Side-chain preferences of a minibinder against a Bacteroidota cyclophilin-like domain

A tryptophan on one of the target's strands was the most distinctive residue of the site, lying among tyrosines, a histidine, a glutamate and loops bearing serine and asparagine. The target was a cyclophilin-like domain-containing protein from Bacteroidota, and the binder was a helical miniprotein of 66 residues. All structures and changes in binding described here were computed, and none was measured.

Target sequence: MKKTLFILITIVSCMNSLNAQNMKLKVTIGRKEFTSTLNDSDAAKELVKLFPMTVNMSEHNGNEKYYNLPKNMPGKAANPGSVQAGDLMIWSSSTLVLFYAGSRTSYSYIRLGEIDNPCGLQEAVGGGSVEVAFELAKQTE

Starting binder sequence: LPSPEAVVEALEAAGMSDEEIEEYLLRVQSRIFESEELSEEERQEAIQYVTSIKFAHRDKVMARNQ

The predicted pose of the binder on its target:
Amino acid sequence: MKKTLFILITIVSCMNSLNAQNMKLKVTIGRKEFTSTLNDSDAAKELVKLFPMTVNMSEHNGNEKYYNLPKNMPGKAANPGSVQAGDLMIWSSSTLVLFYAGSRTSYSYIRLGEIDNPCGLQEAVGGGSVEVAFELAKQTE
Amino acid sequence: LPSPEAVVEALEAAGMSDEEIEEYLLRVQSRIFESEELSEEERQEAIQYVTSIKFAHRDKVMARNQ
Repeated sequence: MKKTLFILITIVSCMNSLNAQNMKLKVTIGRKEFTSTLNDSDAAKELVKLFPMTVNMSEHNGNEKYYNLPKNMPGKAANPGSVQAGDLMIWSSSTLVLFYAGSRTSYSYIRLGEIDNPCGLQEAVGGGSVEVAFELAKQTE
Repeated sequence: LPSPEAVVEALEAAGMSDEEIEEYLLRVQSRIFESEELSEEERQEAIQYVTSIKFAHRDKVMARNQ
């Protein structure tokens, strides 16, 4: 009897933890809307406190758009070895980076998450500066 | 203001390693964020300038290591 109740409470607690772990974003670039999934890092939690956020992102290196956040983000950067189109990261403590093409890298980033489906992302962001709107996605349950 | 590349060259000429330059630029960035003397607009301009220096240094390090 009591073991069964403990198991049920444990399962429910794990399910609630899973349902609360990852934040979903809507990322709007021009007429295109993308969904994104953030991890539960401290940096991701701090970033969403700035949402809704519409910013002009600058071009660098032909594969990343960046925006300087108004504060340093918490967390420890690590070298991912490579980046992929759709990766969302922090570089150098306060620079938000959206990658739209893949490459190898020797640099360290704090990983925030990714665009779920990056198809069409490169075309949406274009070759220069671009306005990007970030907001928490509404839960659709 | 000096170009981001000129700043990097000056830091290298002062004998700073790549790691020391990275740490120095992060300290400058943190001081800018902590300043109560800068307006929000001035802070954003200063952070962009430091970011340009960080990119110039990163690109130079990547070119050197190829």

In the starting model, binder helix 3 ran across the target's tryptophan, W91, and its neighbors H60, E64, Y66, N68 and Y107. Binder helix 2 met the target loop residues P70 to N72 and the stretch from S92 to S94. Each round altered the running best, initially the starting design, and was judged against it.

Round 1 introduced F55Y in helix 3, where the phenylalanine had rested against H60, Y66 and W91 of the target. Predicted affinity rose, and the variant became the running best. The tyrosine kept those ring contacts and added a hydrogen bond to target E64. Its hydroxyl probably suited an aromatic pocket with a carboxylate at the edge.

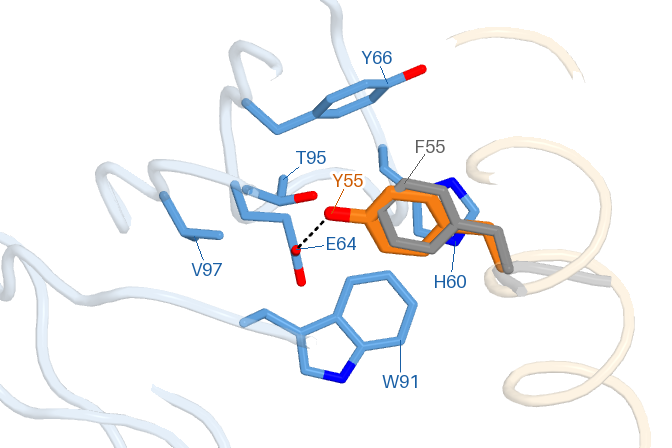
F55Y is shown with target H60, E64, Y66 and W91, with the old side chain in gray, the new one in orange and target residues in blue. These views use one predicted model apiece and draw its polar contacts as dashes; only those that persist from model to model count as bonds in the text.

Round 2 replaced that tyrosine, with its ring contacts and its bond to E64, through Y55R. The substitution was predicted to destabilize the complex greatly and was discarded. No reliable binding pose emerged. Arginine could in principle pair with a glutamate, but its flexible chain was probably a poor substitute for a ring among the target's aromatic residues.

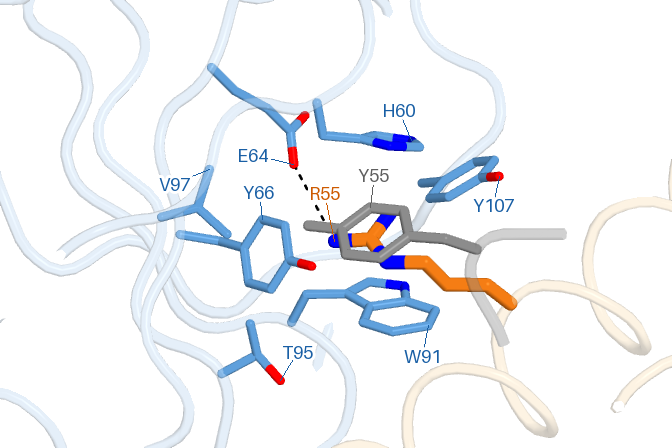
Y55R is shown with target H60, E64, Y66 and W91.

Round 3 combined Q48N/K54M. Binder Q48 had formed hydrogen bonds with target Y66 and N68, while K54 had lain against W91 and S92 and bonded to the latter. Predicted affinity fell steeply, and neither substitution was kept. The binder could not be placed with confidence. Methionine lacks the amino group that lysine offered S92, a plausible cause, although the shorter residue at position 48 may have contributed.

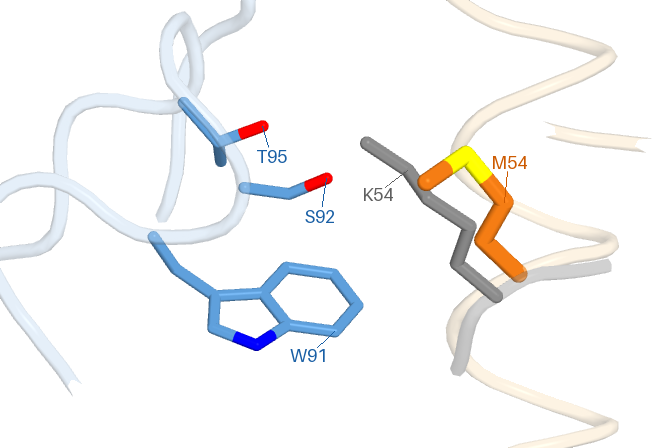
K54M is shown with target W91 and S92.

In round 4, Q48N/Y55F shortened the glutamine that reached target Y66 and N68 and removed the hydroxyl that reached E64. The pair was predicted to destabilize the complex, so the running best stood. N48 bonded only to N68, F55 kept its ring contacts without the E64 bond, and binder T51 lost contact with Y66. Either substitution could have been responsible. Since a pose survived with N48, suspicion for the previous round leaned toward K54M.

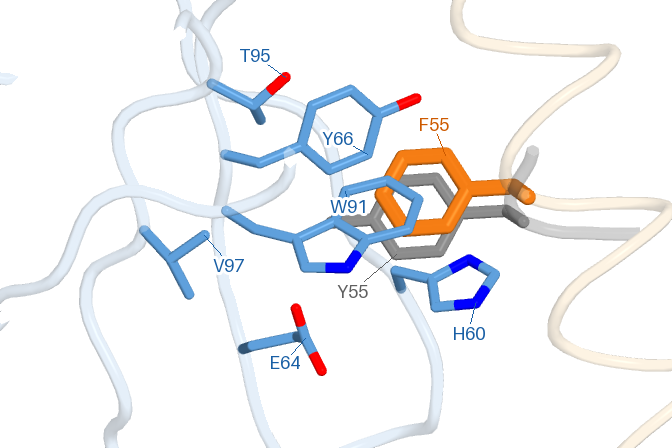
Y55F is shown with target H60, E64, Y66 and W91.

Round 5 tested Q48S/M62F, altering the same glutamine beside target Y66 and N68 along with a methionine that leaned on target Y107. Predicted affinity rose, and both substitutions entered the running best. S48 only grazed N68, and F62 only grazed Y107. Binder L26 also eased away from S92, and the backbone of binder R58 lost a hydrogen bond to Y107. These thinner contacts did not explain the gain, but they showed that the bonds made by Q48 were dispensable in this combination.

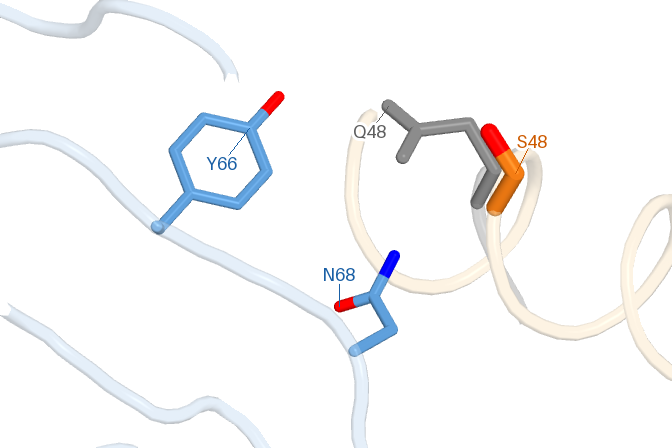
Q48S is shown with target Y66 and N68.

Round 6 made the single substitution D59N at an aspartate hydrogen-bonded to target H60. A fall in predicted affinity followed, and the aspartate was retained. The asparagine scarcely reached H60. Because the two side chains are nearly the same size, the likely difference was charge, a carboxylate being a stronger acceptor for a histidine than a neutral amide.

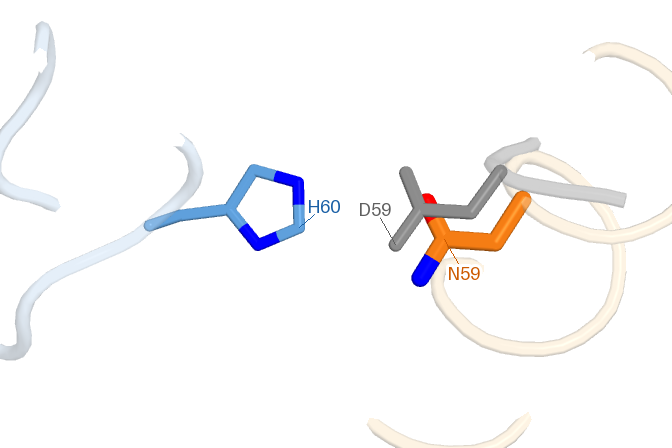
D59N is shown with target H60.

Round 7 turned to helix 2 with L26E/F33Y. The leucine had only brushed target S92 and S93, whereas the phenylalanine had been seated against P70, K71, N72 and S94. Predicted affinity was essentially unchanged, and the pair was not adopted. E26 lay against S92 and bonded to both serines, and Y33 kept the ring's contacts while bonding to S94 and the backbone of L69. The new hydrogen bonds may merely have repaid the cost of taking polar groups out of water.

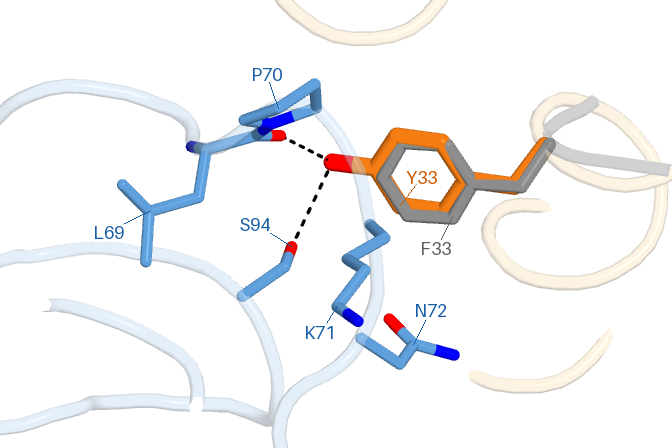
F33Y is shown with target L69, P70, K71, N72 and S94.

Round 8 applied F33E/T51R to the ring on the target's P70 to N72 loop and to a threonine that touched and hydrogen-bonded with target N68. Together they were predicted to destabilize the complex severely, and both were dropped. The model gave no dependable pose. Glutamate may have left the loop without a nonpolar partner, or arginine may have been too long for the threonine's place.

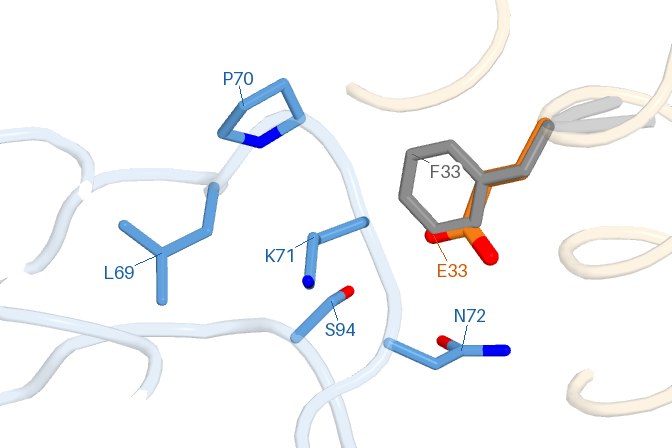
F33E, laid onto the earlier design's pose, is shown with target P70, K71, N72 and S94.

In round 9, F33N/Y55D exchanged the ring on that loop and the ring beside target H60, Y66 and W91 for small polar residues. Predicted affinity fell sharply, leaving the running best in place. The binder's position was again unresolved. Both helices had lost a broad packing surface, and D55 would have put a negative charge near target E64, but these possible causes could not be separated.

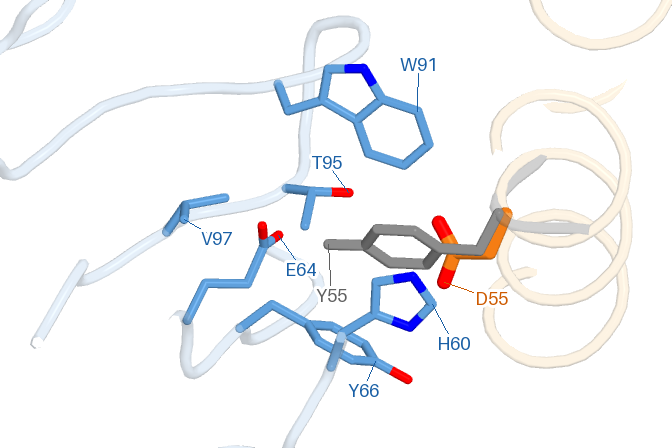
Y55D, laid onto the earlier design's pose, is shown with target H60, E64, Y66 and W91.

Round 10 introduced R27E/S30D in helix 2. The arginine had no lasting contact with the target, and the serine had formed a hydrogen bond with target N72. This pair was predicted to stabilize the complex and was carried forward. D30 kept the bond to N72, while E27 stayed clear of the target. A charged acceptor may have held N72 better, or the added negative charge may have suited the nearby target K71, though neither substitution was tested alone.

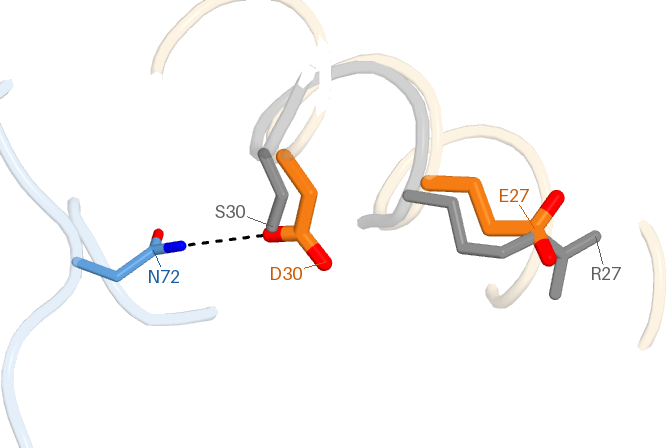
S30D and R27E are shown with target N72.

Round 11 examined Y55F by itself, at the tyrosine that sat among target H60, Y66 and W91 and bonded to E64. Predicted affinity fell by a wide margin, and the tyrosine stayed. Phenylalanine preserved the ring contacts but lacked the E64 bond. Binder Q44 also lost a bond to the backbone of target N68, and T51 again parted from Y66. In agreement with round 1, the hydroxyl appeared to matter, perhaps by helping to seat helix 3.

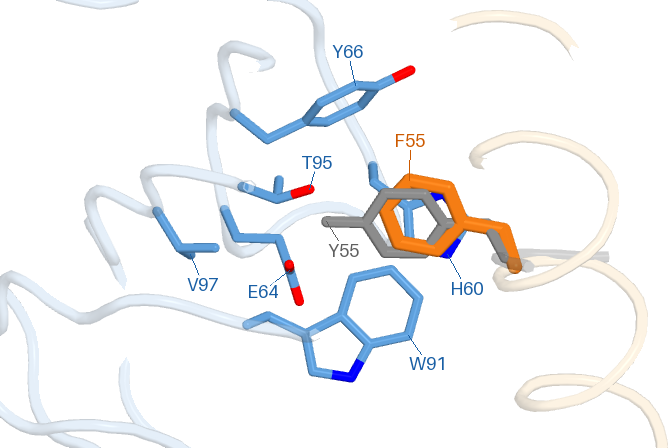
Y55F is shown with target H60, E64, Y66 and W91.

Round 12 tested R58I. The binder's arginine had formed a salt bridge with target E64, lain against W91 and Y107, and donated a hydrogen bond to Y109. The substitution was predicted to destabilize the complex substantially and was rejected. Isoleucine still touched W91 and Y107, but both polar interactions were gone, as was the contact between binder T51 and target Y66. Nonpolar packing alone seemed insufficient here.

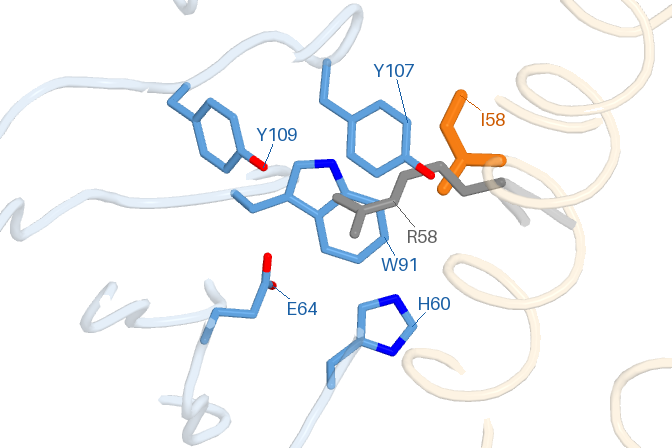
R58I is shown with target E64, W91, Y107 and Y109.

Round 13 paired L26F/F62M, at residues in faint contact with target S92 and S93 and with target Y107, respectively. A large fall in predicted affinity kept the pair out of the running best. F26 settled against S93, M62 returned to Y107, and the R58 backbone regained its bond to Y107, while binder Q44 lost its bond to N68. The contacts offered no clear explanation. A bulky ring may have fitted poorly beside the serines, or F62 may have contributed more than its light contact implied.

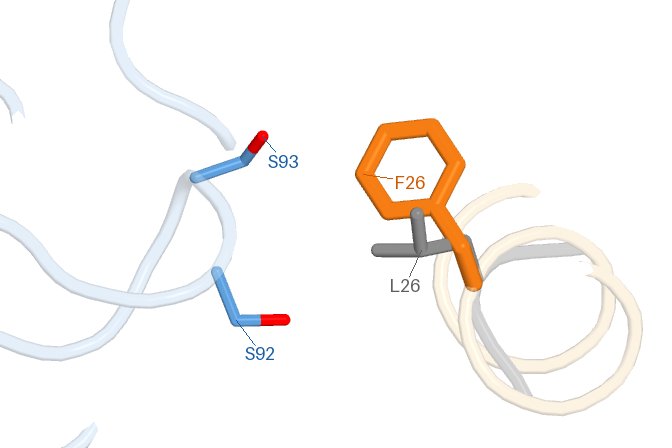
L26F is shown with target S92 and S93.

In round 14, R58E reversed the charge of the residue linking target E64, W91, Y107 and Y109. Predicted affinity fell heavily, and the arginine remained. No credible pose was obtained, probably because a salt bridge had given way to repulsion from E64. Taken with the isoleucine result, this pointed to a need for a long, positively charged side chain.

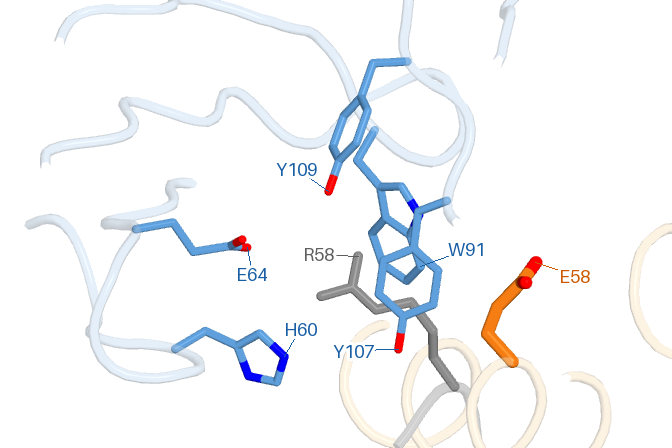
R58E is shown with target E64, W91, Y107 and Y109.

Round 15 introduced L26R/K54Q. The leucine had skimmed target S92 and S93, and the lysine had rested on W91 and S92, bonding to both the side chain and backbone of S92. The combination was predicted to destabilize the complex strongly and was set aside. R26 bonded to both serines, and the R58 backbone bonded to Y107. Q54 kept W91 and the bond to the S92 side chain but lost its other hold on that serine, and binder Q29 lost its bond to N72. Lysine had now been replaced in two unfavorable pairs, which suggested its importance without isolating it.

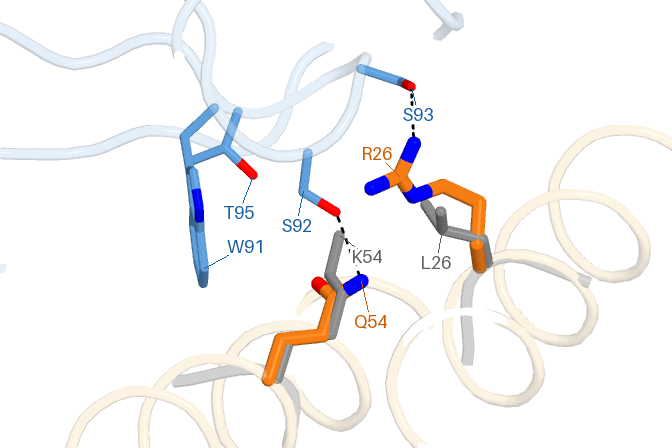
K54Q and L26R are shown with target W91, S92 and S93.

Round 16 made the substitution Q44R, at a helix 3 glutamine bonded to the backbone of target N68. Predicted affinity rose, and the variant became the running best. The arginine made no persistent contact with the target, so direct interactions did not account for the gain. Arginine's good helix propensity or a longer-range charge effect may have helped.

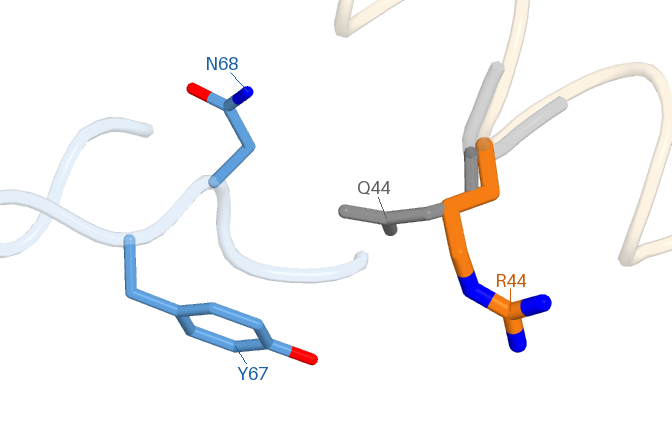
Q44R is shown with target Y67 and N68.

That variant was the best overall. It carried R27E/S30D/Q44R/Q48S/F55Y/M62F, had a confidently modelled interface, and far exceeded the starting design in predicted affinity. Its Y55 still lay among target H60, Y66 and W91, although the hydrogen bond to E64 was not evident in this model.

Final binder sequence: LPSPEAVVEALEAAGMSDEEIEEYLLEVQDRIFESEELSEEERREAISYVTSIKYAHRDKVFARNQ

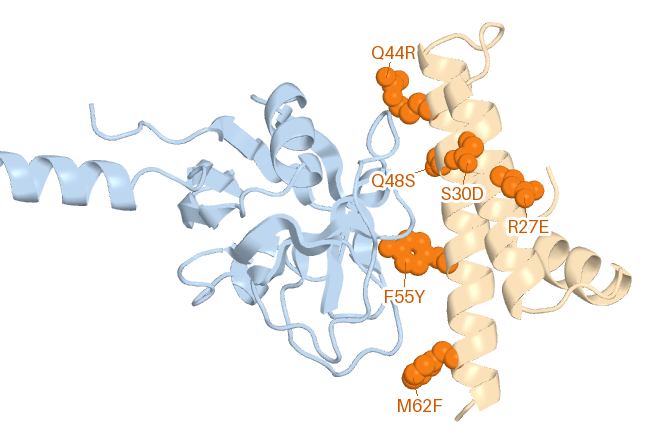
The whole final complex is shown with the target in pale blue, the binder in pale orange and the side chains that differ from the start as orange spheres.

The predictions favored a binder whose helix 3 met the target's aromatic patch with both packing and polar groups. The clearest preferences were tyrosine at binder position 55, arginine at 58 to pair with target E64, and aspartate at 59 for target H60. Paired substitutions gave less direct support for lysine at 54 against W91 and S92, an aromatic ring at 33 on the P70 to N72 loop, and a small polar residue such as threonine at 51 beside N68. Binder Q29 and D30 bonded to target N72, and I47 rested on N68, although Q29 and I47 were never varied.

The predictions disfavored removing the ring or hydroxyl at position 55, losing the charge at 58 or 59, and placing acidic residues near target E64. Extra hydrogen bonds from position 26 accompanied no gain, while favored designs gave up those at 44 and 48. The models therefore favored preserving the central side chains and exploring at the edges, where additional contacts were a poor guide to predicted affinity.